The target was an ArsR family transcriptional regulator from the Terrabacteria group.

Target sequence: MELTEDIQKVSQLYKVLSDPTRLRILLILQRGELNVTAIAEELSMEQSAVSHQLKLLRQNRVVKSQREGKTIFYSLDDDHVIDILTQTFKHISHH

Starting antibody Fv, with heavy (HC) and light (LC) chains each numbered sequentially: VH: EVQLQQSGTVLARPGTSVKMSCKASGYSFTVYIIHWVKQRPGQGLEWIGSIQMFELTTNYKQKFKGKAKLTAVTSASTAYMEVNSLTNEDSAVYYCTREDLLTPFTYWGQGTLVTVSA VL: DIQMTQTTSSLSASLGDRVTIGCRASQDVRKHVNWYQQKPDGAVRLLIYYADKLASGVPSRFSGSGSGTHFSLTISNLEQEDIGTYFCHQLFSAPHTFGSGTKLEIK

Predicted structure:
Amino acid sequence: MELTEDIQKVSQLYKVLSDPTRLRILLILQRGELNVTAIAEELSMEQSAVSHQLKLLRQNRVVKSQREGKTIFYSLDDDHVIDILTQTFKHISHH
Amino acid sequence: EVQLQQSGTVLARPGTSVKMSCKASGYSFTVYIIHWVKQRPGQGLEWIGSIQMFELTTNYKQKFKGKAKLTAVTSASTAYMEVNSLTNEDSAVYYCTREDLLTPFTYWGQGTLVTVSA
Amino acid sequence: DIQMTQTTSSLSASLGDRVTIGCRASQDVRKHVNWYQQKPDGAVRLLIYYADKLASGVPSRFSGSGSGTHFSLTISNLEQEDIGTYFCHQLFSAPHTFGSGTKLEIK
């Protein structure tokens, strides 16, 4: 019962991480917190498209947000997200 | 290890174009963003623009739009920058640089010296 | 565009000294500041990222601090190999702008 639920949660996480656009957003956020405008500039994307992807990432606890004045800043949710990304990219970079 | 090997010194005449290369090794070329940086003799560093290797989208500092063109050939793991309509102001060292997972501008090529003279 | 100001253009110090190089942003860039060393031969090396994090392979005598608009790079126990020019760099928004550099010489 408990293991089956954990497998479904892990599967959902990998589905969220499988999208190339979301991966690019996560790579940018590894350097620290950024707002939608900064992410959109870096990726040459529309702000609304970036905001949509960030909403999905936040709903799945891959990123978190913090409001400062009129601006919302996004960052990776915790060190485990960073570790997953780091190990995955190390794996594909080794020949 | 990550390496960025840039093409060699260019001696060019005013009004011509130069295309320089940045060959990447030791990583998956298509995942990362390549930035280009200009340094005139005895001066500081100036960001030119970037190319995202996944969709080949570009971002340019405004003064370099139309002056520099960033492209890539993914199968050759090589990014290119072409600078057109050369003047003395284009005489500089041009660096390519790549992010690691923690920050942009982590790994730097050795630079390409471009000298424009009559 | 965000301006990055390094008011000290050159600095001369002795081996073993502690030196601090300052950098000021024209607007709040949070902690999105990197520091680079450019050797006399032109080679560029990342020293510090995200204002205060030490890059891989960089000696611990290098440190960074700051947030918002004021940033500094500190080199303790200055060594001969530390000769070069040091640049701050903001990565908060494009265009990603560099400071004008501080040249460090050993007397």

All structures and binding changes were predicted by computation, not measured in the laboratory.

Relative to the starting template, HC I33N/T57M made the predicted interaction weaker. HC Ile33 had only grazed target Glu42, and HC Thr57 had no steady partner. The variant could not be placed reliably, leaving the decline unexplained.

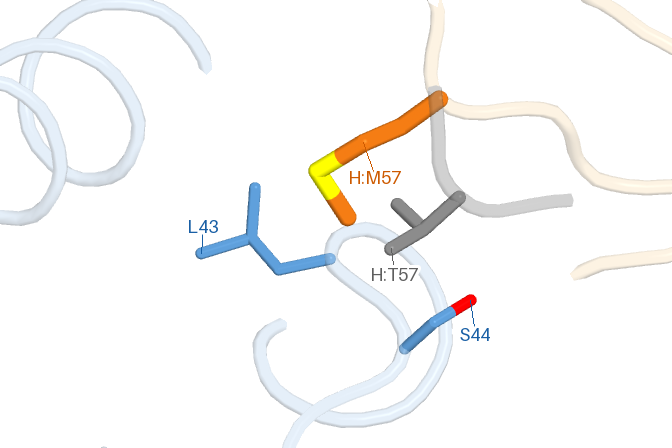
HC T57M near target Leu43 and Ser44, with the old side chain gray, the new one orange and target residues blue. In every panel, a dashed line is a polar contact in that particular model; the text goes by what most predictions agree on, which may be fewer bonds.

HC Q52D/T58N brought predicted binding down. HC Gln52 had rested against target Arg24, while HC Thr58 skimmed target Ser44. Aspartate could in principle pair with arginine, but no dependable pose emerged to support this.

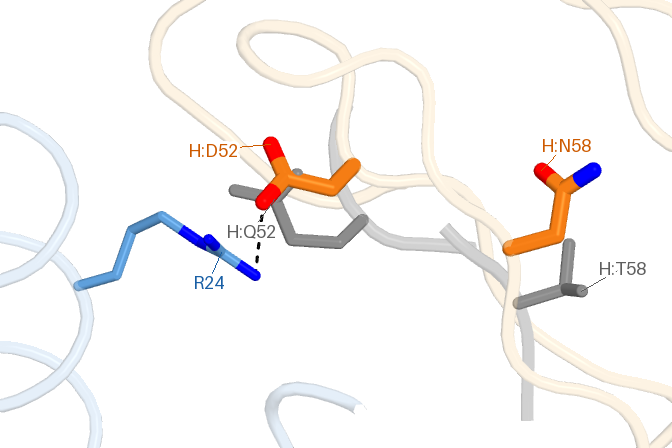
HC Q52D/T58N with target Arg24.

With HC P104E/LC L91T, predicted binding deteriorated sharply. Both original residues had engaged target Arg31, the proline through packing and the leucine through a backbone hydrogen bond. Again, a nearby acid brought no overall benefit, and the pose was uncertain.

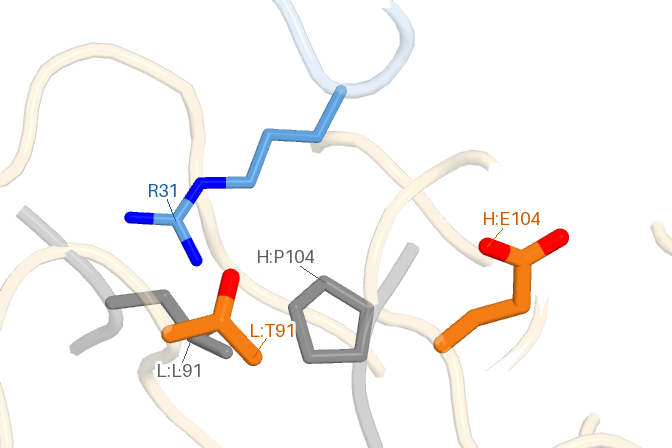
LC L91T and HC P104E with target Arg31.

The HC E55G/P104L variant was predicted to bind less strongly. HC Glu55 had formed a salt bridge with target Arg24, and HC Pro104 had lain against target Arg31. Without a trustworthy pose, neither substitution could be singled out.

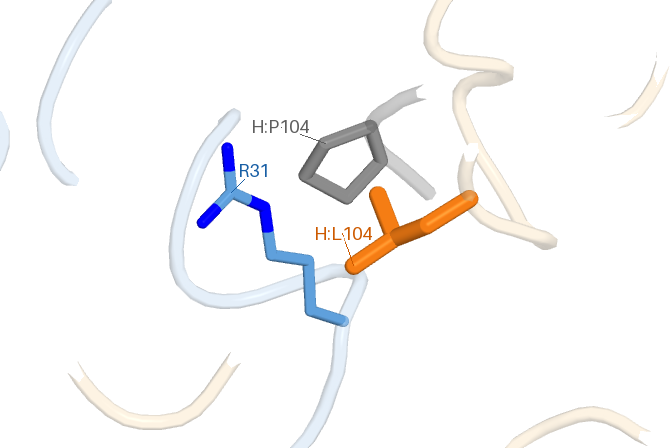
HC P104L with target Arg31.

HC F29S/T57I made the predicted interaction stronger and became the template. Neither position had held a steady contact. HC Ser29 now brushed target Ser93, and HC Ile57 packed against target Arg24, whose aliphatic stem can accommodate a nonpolar neighbor. HC Glu99 gained a salt bridge to target Arg31 and HC Leu101 reached target Leu27, although contacts with target Pro20 and Thr86 and the HC Pro104 packing were lost. The benefit may have come from this wider rearrangement.

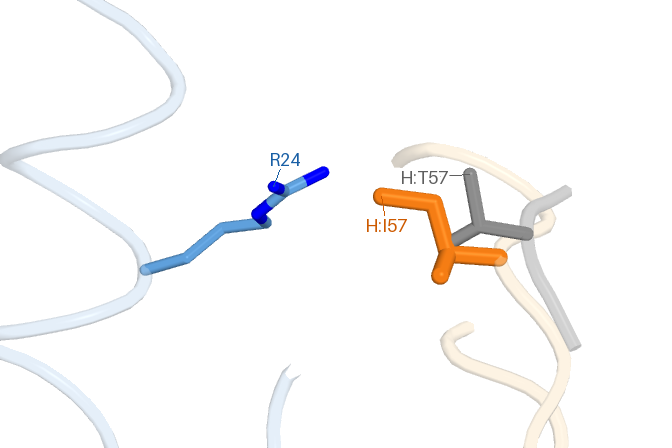
HC T57I with target Arg24, the old binder overlaid on the new pose.

HC S28N/Q52L sent predicted binding up substantially, and both substitutions were kept. HC Asn28 only grazed target Ser93, much as the serine had. HC Leu52 lightly touched target Glu42 and Leu43, whereas the glutamine had skimmed Arg24 and Leu43. LC Phe92 picked up target Asn35, while HC Leu101 lost target Leu27. These modest changes did not explain so large a gain.

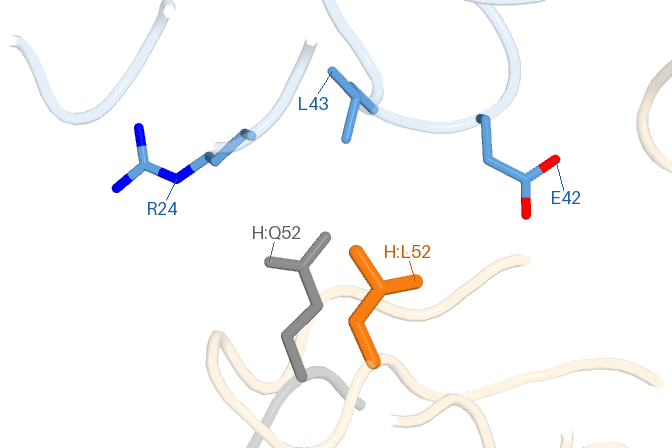
HC Q52L with target Arg24, Glu42 and Leu43.

With HC I57T/LC H96N, predicted binding deteriorated markedly. HC position 57 touched the target only lightly before and after, but LC Asn96 lost the histidine's hydrogen bond to target Glu42, perhaps for lack of reach. The pose shifted, and LC Phe92 left target Asn35 and Ala38.

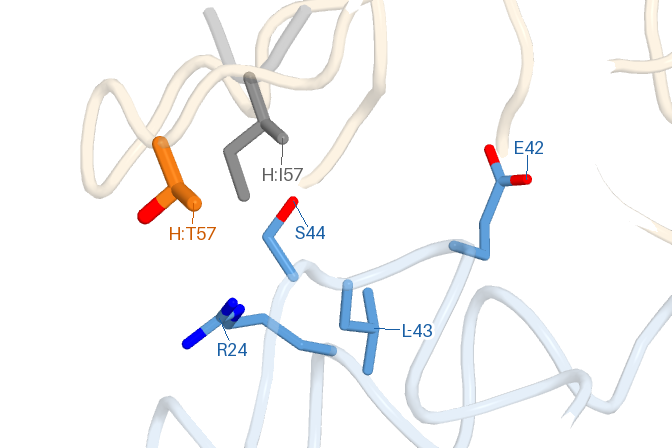
HC I57T with target Arg24, Glu42, Leu43 and Ser44.

The HC L102G/LC L91E variant was expected to bind less strongly than the template. LC Glu91 kept the backbone hydrogen bond to target Arg31 and added packing and a salt bridge. HC Gly102, however, gave up the leucine's packing on target Phe89 and merely brushed Gln30, while HC Phe54 lost target Leu27. The new charge pair may not have repaid the lost hydrophobic contact.

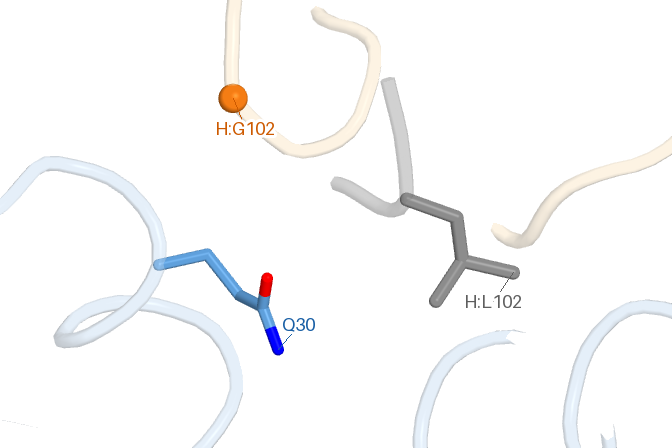
HC L102G with target Gln30, the old binder overlaid on the new pose.

HC E55G alone made the predicted interaction stronger and joined the template. The glutamate's salt bridge and packing with target Arg24 disappeared, but neighboring HC Phe54 now packed on that arginine and hydrogen-bonded to it through the backbone. HC Leu101 also regained target Leu27. Glycine's small size and flexibility may have let the loop settle closer. The substitution had fared differently in the fourth step, alongside P104L on an earlier template.

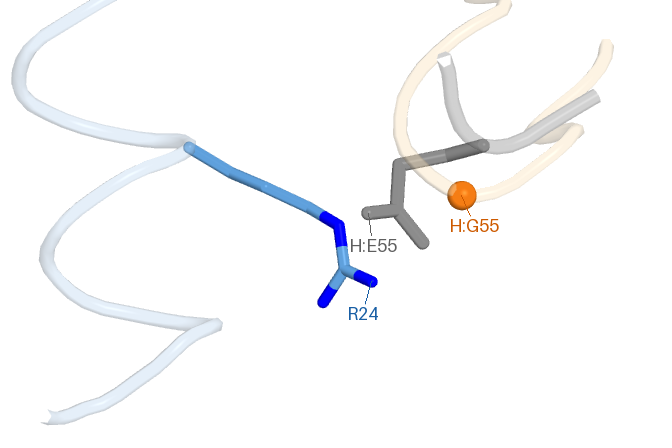
HC E55G with target Arg24.

LC L91I brought predicted binding down. Isoleucine preserved the backbone hydrogen bond to target Arg31 and added packing there. Despite some new contacts elsewhere, HC Phe54 lost target Leu27, HC Leu102 lost target Phe89 and LC Phe92 lost target Asn35. The altered side-chain shape may have disturbed the seating of both chains.

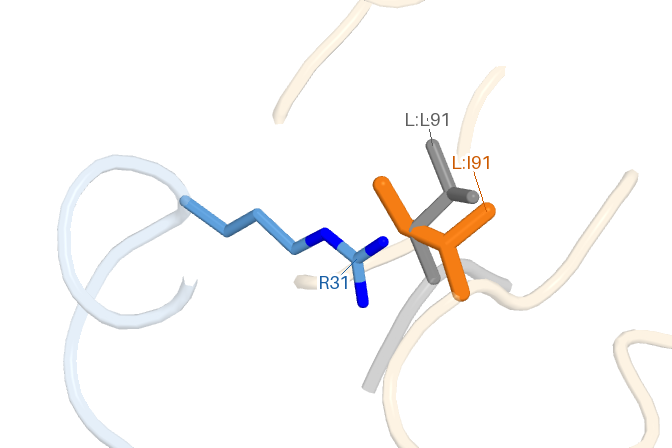
LC L91I with target Arg31.

When HC I57T/LC H96N was repeated on this template, predicted binding deteriorated steeply. HC Thr57 exchanged the isoleucine's packing on target Leu43 for a hydrogen bond to target Arg24. LC Asn96 again failed to hold target Glu42, and LC Phe92 and Ser93 lost target Ala38. The recurring loss suggested a role for the histidine's bond, although the two substitutions were never separated.

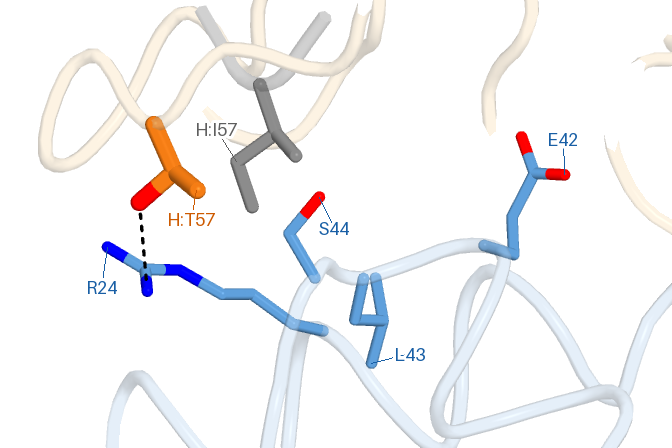
HC I57T with target Arg24, Glu42, Leu43 and Ser44.

The HC L101N/LC A94L variant was predicted to bind far less strongly. HC Asn101 abandoned the leucine's packing on target Leu27 and only grazed Gln30 and Thr86. LC Leu94 pressed against target Glu41 and Glu42, which alanine had scarcely touched. The pose moved, costing HC Val31 its contacts with target Leu27 and Phe89, and HC Asn59 its hydrogen bond to the target Glu41 backbone. An amide facing a hydrophobic patch, nonpolar bulk beside two acids, or both could have been responsible.

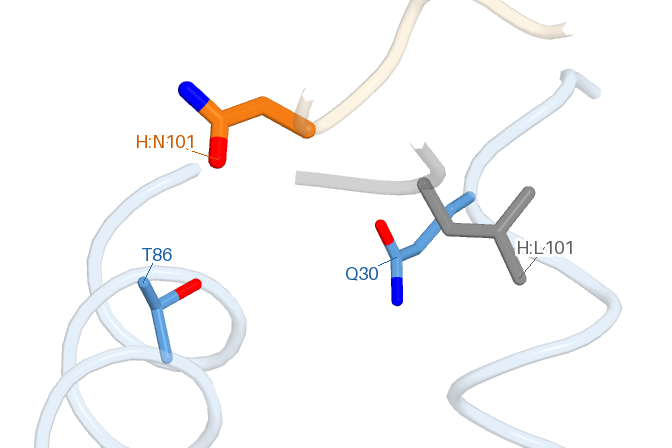
HC L101N with target Gln30 and Thr86, the old binder overlaid on the new pose.

HC V31A/P104L made the predicted interaction stronger and was carried forward. HC Ala31 retained the valine's packing on target Leu27 and Phe89. HC Leu104 lay against target Gln30 and Arg31, where the proline no longer had a steady contact. HC Phe54 added target Leu23 and Phe89, and HC Leu52 reached target Arg24. The smaller residue may have made room while the longer one filled a gap, though P104L's appearance in the weaker fourth step suggested that context mattered.

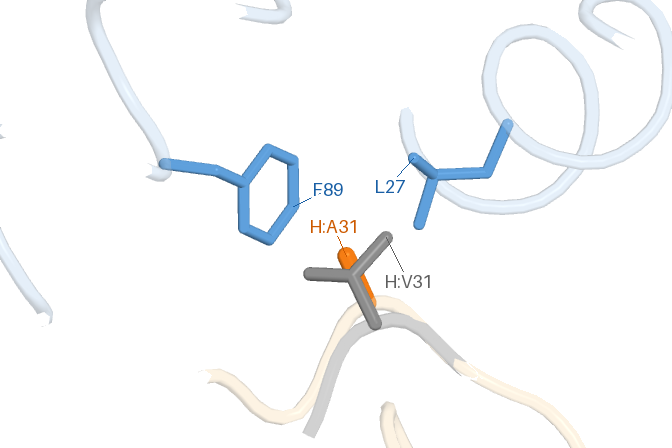
HC V31A with target Leu27 and Phe89.

HC E99W sent predicted binding down. Tryptophan packed on target Arg31 but could not replace the glutamate's salt bridge, and LC His32 lost its hydrogen bond to that arginine's backbone. Charge complementarity appeared to be worth more here than aromatic surface.

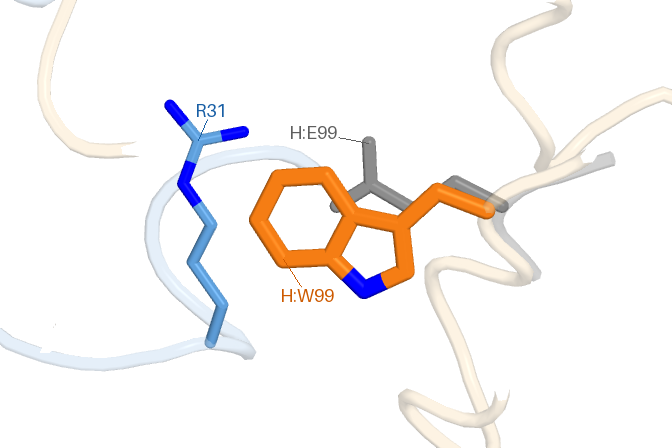
HC E99W with target Arg31.

With HC L52D/LC R30Y, predicted binding deteriorated greatly. HC Leu52 had packed on target Arg24, while LC Arg30 had formed salt bridges with target Glu33 and Glu68 and rested on Phe73. Neutral tyrosine could not supply those charge pairs, and aspartate at HC position 52 again accompanied a decline. The pose was too uncertain to apportion the loss.

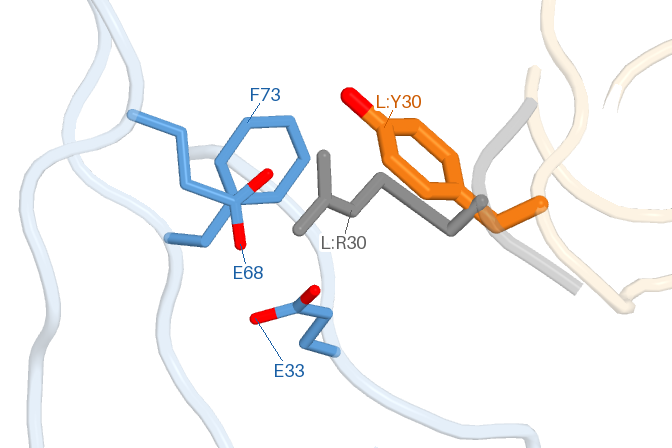
LC R30Y with target Glu33, Glu68 and Phe73.

The best design carried HC S28N/F29S/V31A/Q52L/E55G/T57I/P104L and an unchanged LC. It had a confidently modelled interface and was predicted to bind far more strongly than the starting antibody.

Final sequence: VH: EVQLQQSGTVLARPGTSVKMSCKASGYNSTAYIIHWVKQRPGQGLEWIGSILMFGLITNYKQKFKGKAKLTAVTSASTAYMEVNSLTNEDSAVYYCTREDLLTLFTYWGQGTLVTVSA VL: DIQMTQTTSSLSASLGDRVTIGCRASQDVRKHVNWYQQKPDGAVRLLIYYADKLASGVPSRFSGSGSGTHFSLTISNLEQEDIGTYFCHQLFSAPHTFGSGTKLEIK

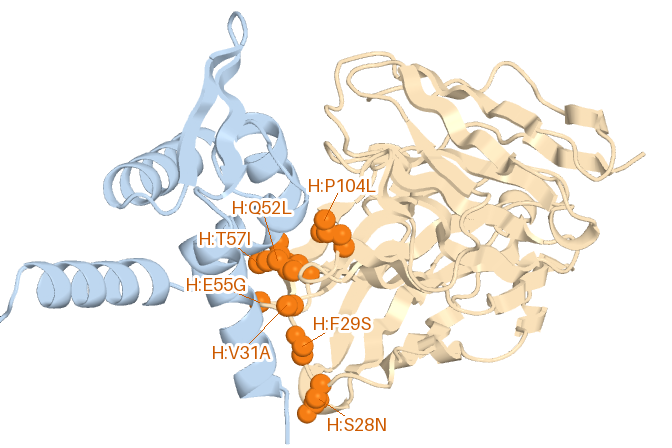
The final complex, with the target pale blue, the binder pale orange and side chains differing from the start shown as orange spheres.

Overall, the predictions favored nonpolar cover for target Leu23, Leu27, Thr86 and Phe89, shared among aromatic HC Phe54, small HC Ala31 and aliphatic HC Leu101 and Leu102. Target Arg24 was best met by packing from HC Leu52, Phe54 and Ile57, with glycine preferred to an acid at HC position 55. Target Arg31, by contrast, favored the charge of HC Glu99, supported by HC Leu104 and hydrogen bonds from LC His32 and Leu91. Elsewhere, the favored design kept cationic LC Arg30 against target Glu33 and Glu68, aromatic LC Phe92 on target Leu34, Ala38 and Phe73, and hydrogen bonds from LC His96 and HC Asn59 to target Glu42 and Glu41, respectively.

The clearest substitutions to avoid were LC L91I and HC E99W, each predicted to weaken binding on its own. Evidence from pairs also argued against aspartate at HC position 52, stripping hydrophobic side chains from HC positions 57, 101 and 102, adding bulk at LC position 94, and replacing LC Arg30 or His96.